# Side-chain requirements of a nanobody against the Obg OCT domain

A surface that mixes hydrophobic side chains with acidic ones poses a chemical problem: a binder must cover the nonpolar atoms without stranding nearby carboxylates and backbone groups away from water. The site studied here, on the OCT domain of the GTPase Obg from Desulfitobacterium hafniense, is such a surface. No binder was made or assayed, and all structures and binding outcomes were computed.

Target sequence: TQASAPHRFELTREGDFFVVSGKEVEKHVQMTMFDREDGLYRFQNILKAMGIERALLDEGIKVGDKVRIAGIEFEWEE

Starting nanobody (VHH): QVQLQESGGGLVQAGGSLRLSCTYSGQTLNIFALGWFRQAPGKERETVATINSHNGNTQYADAVKGRFTISRDNAKDTVYLEMNSLKPEDTAVYYCASLNIFSKNGGYDNWGQGTQVTVSS

Folding the sequences together gives this model.
Amino acid sequence: TQASAPHRFELTREGDFFVVSGKEVEKHVQMTMFDREDGLYRFQNILKAMGIERALLDEGIKVGDKVRIAGIEFEWEE
Amino acid sequence: QVQLQESGGGLVQAGGSLRLSCTYSGQTLNIFALGWFRQAPGKERETVATINSHNGNTQYADAVKGRFTISRDNAKDTVYLEMNSLKPEDTAVYYCASLNIFSKNGGYDNWGQGTQVTVSS
Repeated sequence: TQASAPHRFELTREGDFFVVSGKEVEKHVQMTMFDREDGLYRFQNILKAMGIERALLDEGIKVGDKVRIAGIEFEWEE
Repeated sequence: QVQLQESGGGLVQAGGSLRLSCTYSGQTLNIFALGWFRQAPGKERETVATINSHNGNTQYADAVKGRFTISRDNAKDTVYLEMNSLKPEDTAVYYCASLNIFSKNGGYDNWGQGTQVTVSS
């Protein structure tokens, strides 16, 4: 039976955080050069391209809610 | 928004040392990186040193390598610039700035008001 992988990531809740995890997400974050401007741009694009932004919105995330993605923590904006 | 406040500037003789401090507050979870920048009269603002909030990686302008050290104290929400072996050409207004994780163009988008460093010969 083909393994079902309906999500490229997992979305869970831990305390006050929306937590996004998964090996693909972690790999993309590890490959990002966070010490340069284009690294931040790539991180932002990963959130959109993998459907993470949509999943968070579907789970009811609001501006000011906390998010943790592959060890990177931030408050949701937009 | 992130609020940034520099301190520690002043007058110092060539060869001397000075430590700048920058406290930050507000949406500090969204700080992706912090940096020190400087601008001398009539010159473009230039990067001095940066530190990444997540992995601690640092970068320095060639002109300050080996003389300046950027560091961060997470418990105090403070970033420092240790300046040693100061030269007259280090004279400038020094700015602390932060890079927001949501920055559209990747540019540092929150700035302090600056602190004057004057190095006399």

Residues are numbered sequentially along each chain, without an antibody numbering scheme. All mutations were in the binder, and each mutant was built from and compared with the best design so far.

## Loop contacts around the target's strand and helix

The first mutant was N30Y. In CDR1, Asn30 had packed against target Glu75 and hydrogen-bonded to its backbone and to Glu77. The prediction flagged a large loss of affinity. No reliable binding pose emerged, perhaps because a bulky ring could not reproduce the short amide's hydrogen bonds.

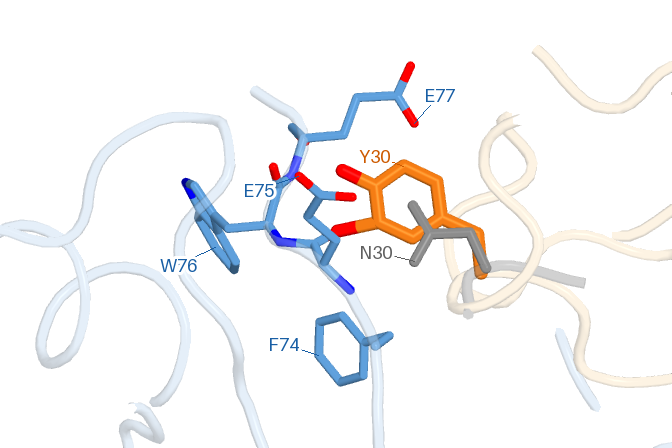
N30Y near target Phe74, Glu75, Trp76 and Glu77, with the old side chain gray, the new one orange and target residues blue. The close-ups each come from a single predicted structure, whose polar contacts are dashed; a bond that most other predictions lack is treated as absent in the text.

N100D altered a CDR3 residue that only grazed target Leu40 and Glu77. The modelled interaction kept about the same strength, and the mutation was not retained. Asp100 lay near the like charge of target Glu77, and binder Asn52 lost its hydrogen bond to the target's Phe34 backbone. Position 100 may have been too peripheral for the repulsion to matter.

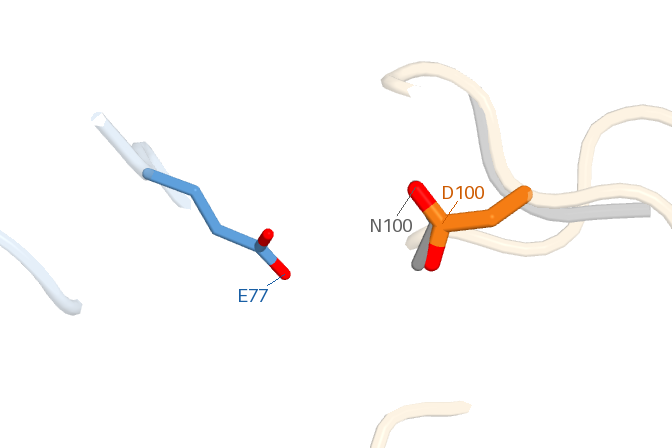
N100D beside target Glu77.

N57T/S103F changed Asn57 in CDR2, which brushed target Asp35, and Ser103 in CDR3, whose backbone hydrogen-bonded to target Gln44. Carrying both, the nanobody was predicted to be a weaker binder. Its pose was uncertain. A phenyl ring might have crowded the backbone contact, but the two mutations could not be separated.

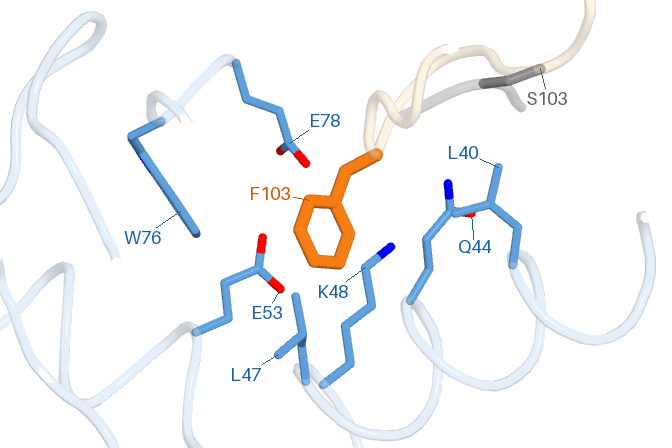
S103F, overlaid on the earlier design's pose, near target Leu40, Gln44, Leu47 and Trp76.

L29T/S103D combined another change at Ser103 with one at Leu29, a CDR1 residue lying across target Glu73, Phe74 and Glu75. The calculation pointed to a loss of affinity and gave no dependable pose. Threonine offered less nonpolar surface and aspartate brought negative charge to an acidic site, so either could have been responsible.

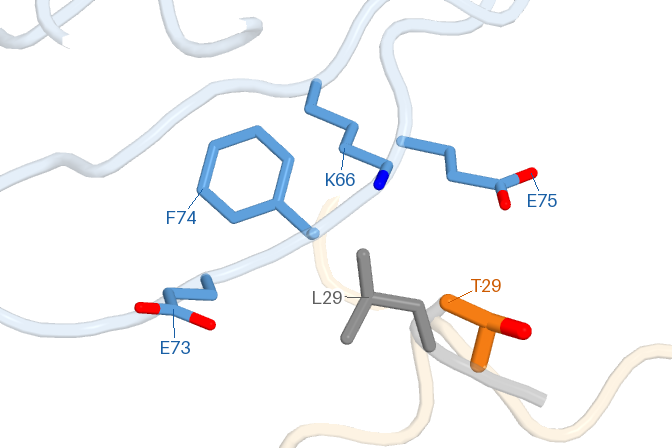
L29T near target Lys66, Glu73, Phe74 and Glu75.

F102H replaced a CDR3 ring that rested on target Phe74, Trp76 and Glu77. The predicted interaction gained strength, and this mutant became the best design so far. His102 still packed against Phe74 and Glu77 and added a hydrogen bond to the Glu75 backbone, although the Trp76 contact and binder Asn30's bond to Glu77 were lost. A ring able to both pack and hydrogen-bond probably suited this partly polar strand.

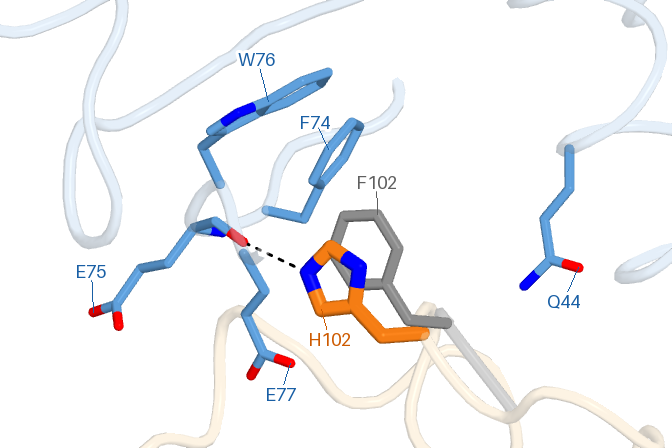
F102H with target Gln44, Phe74, Glu75, Trp76 and Glu77.

N100I/H102L placed aliphatic side chains at Asn100, then just touching target Leu40, and at His102, with its packing and backbone bond. The resulting binder was expected to be much weaker. Leu102 packed on target Phe74 and Trp76 without bonding to Glu75, while Ile100 remained marginal. Binder Asn30 regained target Glu77, but binder Ile101 lost Leu40. Removal of the imidazole was a plausible cause, though it was not isolated.

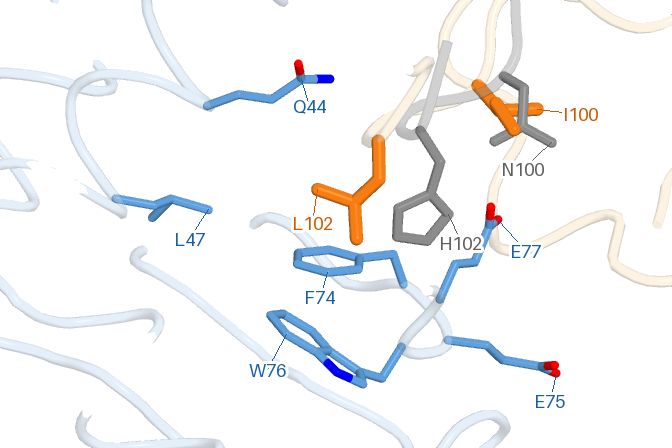
N100I/H102L near target Gln44, Phe74, Glu75, Trp76 and Glu77.

## The hydrophobic patch and its rim

L29F/L99F enlarged two leucines: Leu29, now against target Lys66, Glu73 and Phe74, and Leu99 of CDR3, against target Leu40. A large drop in affinity was predicted. The model did not settle on a pose, suggesting that at least one ring was poorly accommodated.

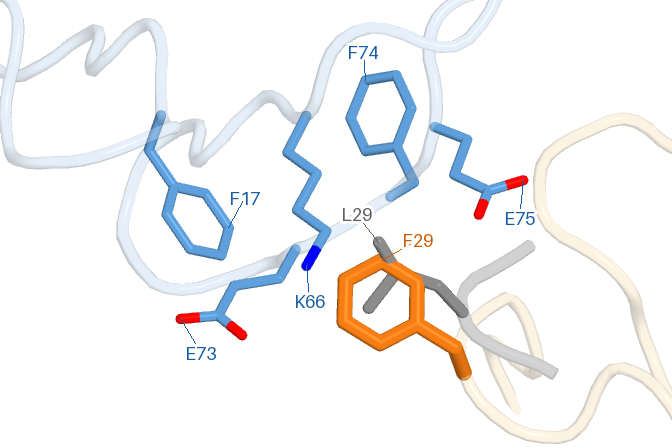
L29F near target Phe17, Lys66, Glu73, Phe74 and Glu75.

N57R lengthened a CDR2 residue that by then had no consistent contact with the target. The computed interaction held roughly its previous strength, and the mutation was set aside. Arg57 only skimmed target Asp35, probably too loosely to profit from the opposite charge.

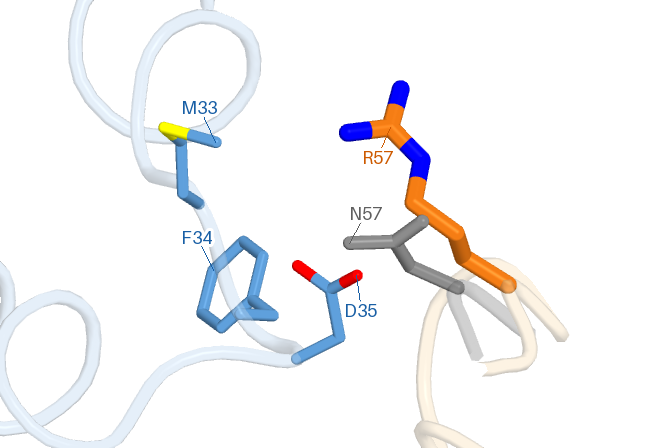
N57R near target Met33, Phe34 and Asp35.

L29N/I101Q introduced amides at Leu29, on the target's strand, and at Ile101 in CDR3. Ile101 had packed against target Leu40, Phe43 and Phe74, with its backbone hydrogen-bonded to Gln44. This nanobody was predicted to bind far more weakly, and no trustworthy pose was found. Burying polar groups against nonpolar ones was likely costly, although neither mutation was examined alone.

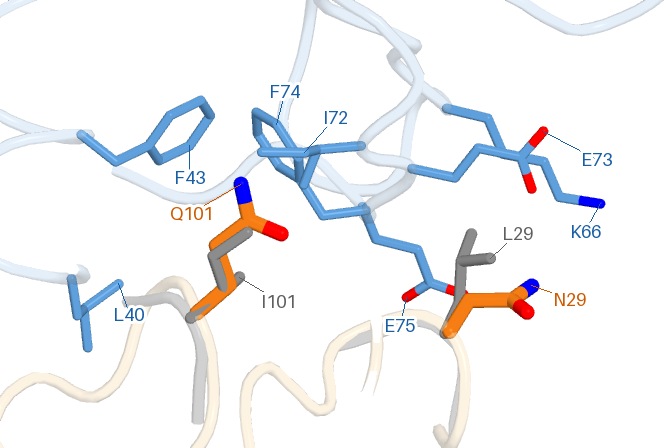
L29N/I101Q, overlaid on the earlier design's pose, near target Leu40, Phe43, Glu73 and Phe74.

L29F was next made by itself, replacing the leucine that touched target Lys66, Glu73 and Phe74. The prediction indicated essentially unchanged affinity, so the leucine stayed. Phe29 kept those contacts and reached target Phe17 and Glu75, while binder His54 gained a hydrogen bond to the target's Gly71 backbone. The added contacts brought no evident benefit. This tolerance implicated L99F, alone or in combination, in the earlier result for L29F/L99F.

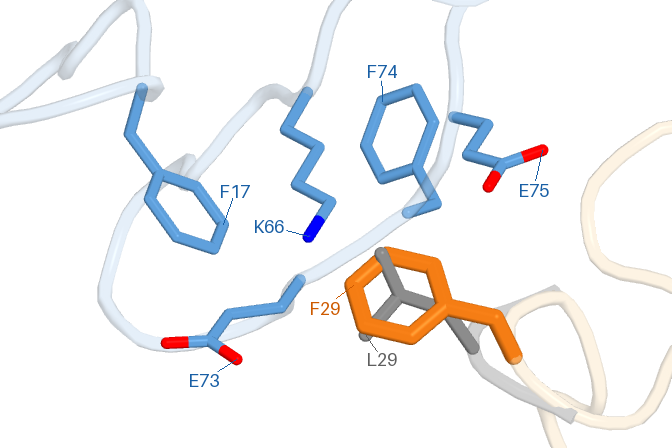
L29F with target Phe17, Lys66, Glu73, Phe74 and Glu75.

## CDR2 and CDR1 around target Ile72 and Leu40

H54Y/N57R changed two CDR2 residues: His54, which packed on target Ile72, and Asn57, which lacked a steady partner. The modelled interaction grew stronger, and both mutations entered the best design so far. Tyr54 stayed on Ile72 and hydrogen-bonded to the target's Glu73 backbone, Arg57 again grazed Asp35, and binder Leu29 picked up target Glu75. Because N57R alone had been neutral, the gain probably came from Tyr54, whose larger ring may have covered Ile72 better.

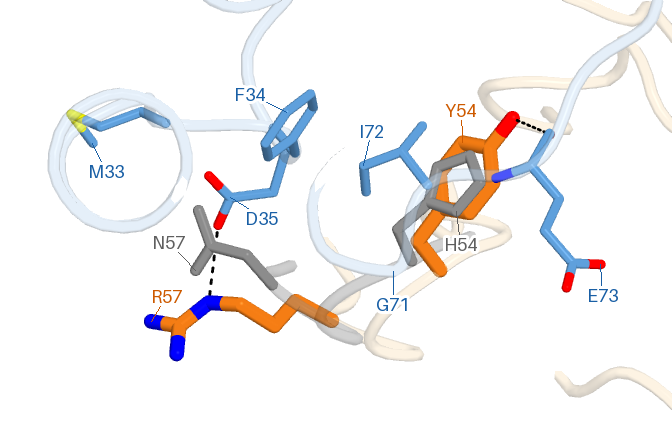
H54Y/N57R near target Met33, Phe34, Asp35, Ile72 and Glu73.

L29R/I101N replaced Leu29, spanning target Lys66 and Glu73 to Glu75, and Ile101, set among target Leu40, Phe43 and Phe74. With this pair, binding was expected to be far weaker. The mutant could not be placed with confidence. As with L29N/I101Q, the loss of two hydrophobic side chains was the likely cause, and placing arginine near glutamates did not compensate.

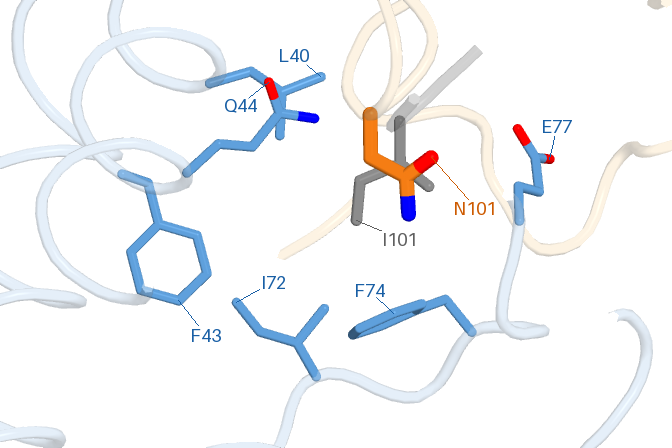
I101N near target Leu40, Phe43, Gln44, Ile72 and Phe74.

Y54F removed the hydroxyl from Tyr54, which packed on target Ile72 and bonded to the Glu73 backbone. The calculation signalled little change in affinity, and tyrosine was kept. Phe54 preserved the packing without the hydrogen bond, suggesting that the ring mattered more than the hydroxyl.

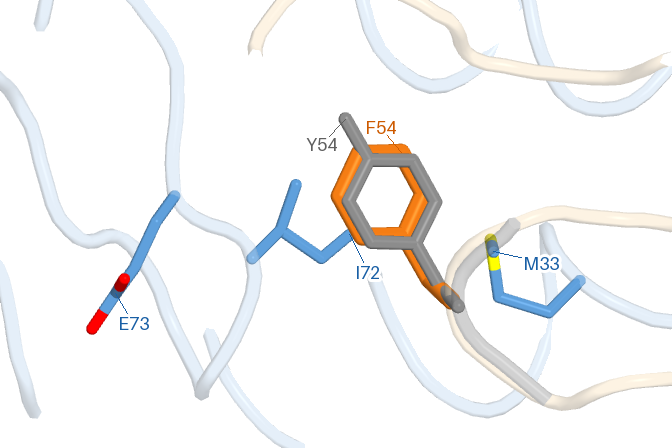
Y54F with target Met33, Ile72 and Glu73.

N30Q/F32K altered two CDR1 residues: Asn30, bonded to the target's Glu75 backbone and to Glu77, and Phe32, packed against target Phe34 and Leu40. The predicted interaction lost much of its strength, and no pose was well defined. The longer glutamine may have misplaced the amide, or lysine may have put a charge against hydrophobic residues.

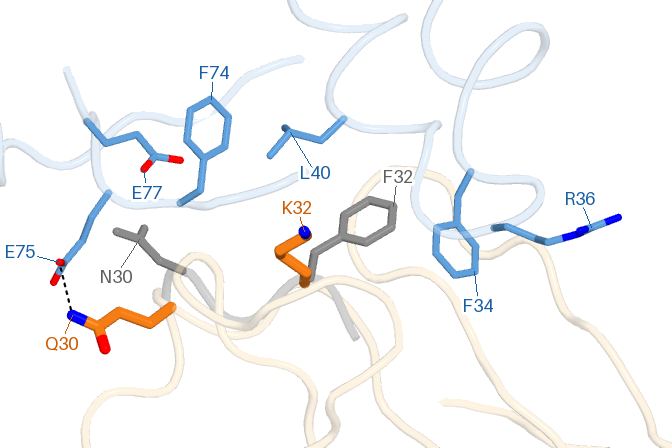
N30Q/F32K near target Phe34, Leu40, Glu75 and Glu77.

L29F/F32W enlarged Leu29, on target Lys66 and Glu73 to Glu75, and Phe32, on target Phe34 and Leu40. Carrying these mutations, the nanobody was predicted to be a stronger binder and became the best design so far. Phe29 covered target Glu73 to Glu75. Trp32 packed against target Asp38, Gly39, Leu40, Phe43 and Ile72 and hydrogen-bonded to the Asp38 backbone. Binder Asn55 and His102 also gained contacts with target Met33 and Trp76, respectively. Since L29F had been neutral in an earlier background, the broad indole with its hydrogen-bond donor was the likelier source of the gain.

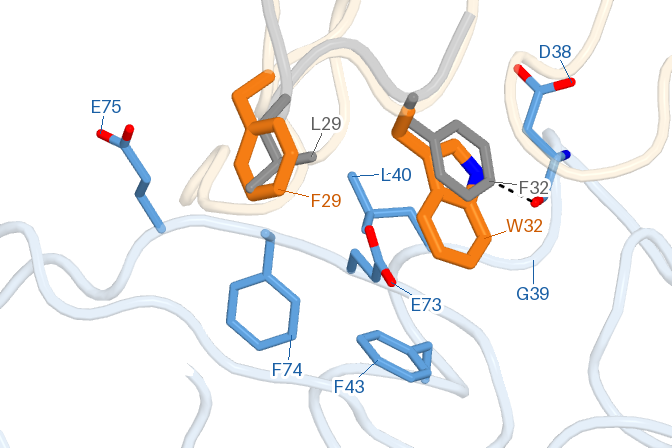
L29F/F32W with target Asp38, Gly39, Leu40, Phe43, Glu73, Phe74 and Glu75.

N100D/I101Y changed Asn100, in slight contact with target Leu40 and Glu77, and Ile101, which packed on target Phe43 and Phe74 and bonded through its backbone to Gln44. The prediction flagged a large loss of affinity. Tyr101 kept those contacts and added packing on target Leu40 and Gln44, while Asp100 only grazed Leu40. However, binder Asn30 and Ser103 lost their hydrogen bonds to target Glu77 and Gln44, respectively. N100D had earlier been neutral, so the bulky tyrosine had probably disturbed its neighbours.

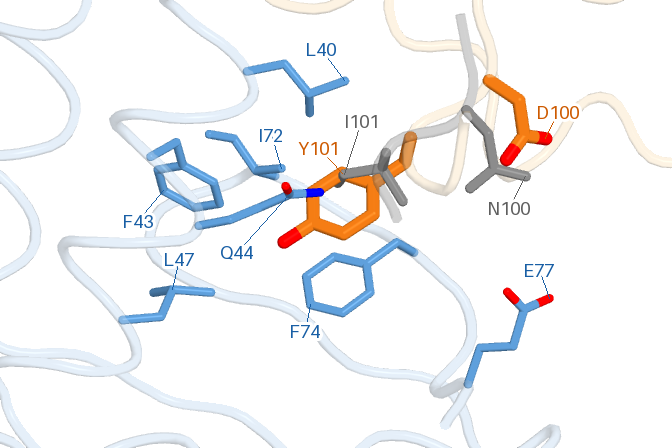
N100D/I101Y near target Leu40, Phe43, Gln44, Phe74 and Glu77.

## The assembled interface

The best design overall carried L29F/F32W/H54Y/N57R/F102H. It had a confidently modelled interface and was predicted to bind far better than the starting nanobody. In this model, binder Arg57 packed against target Phe34 and hydrogen-bonded to its backbone, and binder Tyr108 bonded to target Asp38.

Final sequence: QVQLQESGGGLVQAGGSLRLSCTYSGQTFNIWALGWFRQAPGKERETVATINSYNGRTQYADAVKGRFTISRDNAKDTVYLEMNSLKPEDTAVYYCASLNIHSKNGGYDNWGQGTQVTVSS

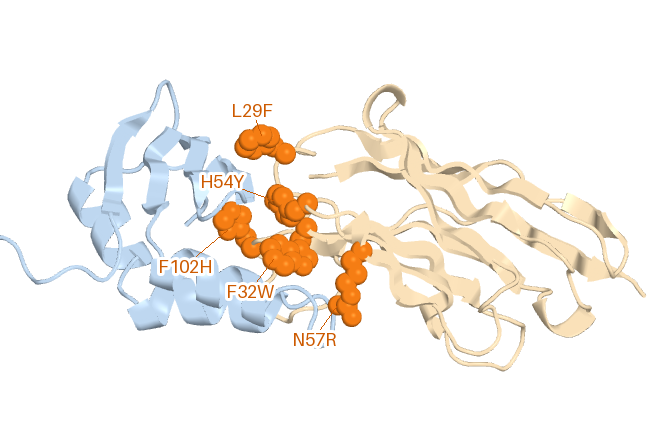
The final complex, with the target pale blue, the binder pale orange and side chains that differ from the start shown as orange spheres.

## What the target wants from a binder

The predictions favored hydrophobic cover of target Leu40, Phe43, Ile72 and Phe74, bordered by hydrogen bonds to Gln44 and the target's backbone. On the binder, this meant tryptophan at 32, tyrosine or phenylalanine at 54, and the compact aliphatic residues Leu99 and Ile101. Along the target's Glu75 and Glu77, the models preferred asparagine at 30 and histidine at 102. Position 29 accepted leucine or phenylalanine, and Ser103 was best left in place. Single changes of charge at the peripheral positions 57 and 100 made little predicted difference.

The predictions argued against longer or bulkier side chains at 30, aromatic rings at 99 or 101, and polar or charged replacements at 29, 32 or 101, although most of that evidence came from double mutants. They favored side chains that fitted their patch and preserved neighbouring hydrogen bonds over those that merely touched more of the target.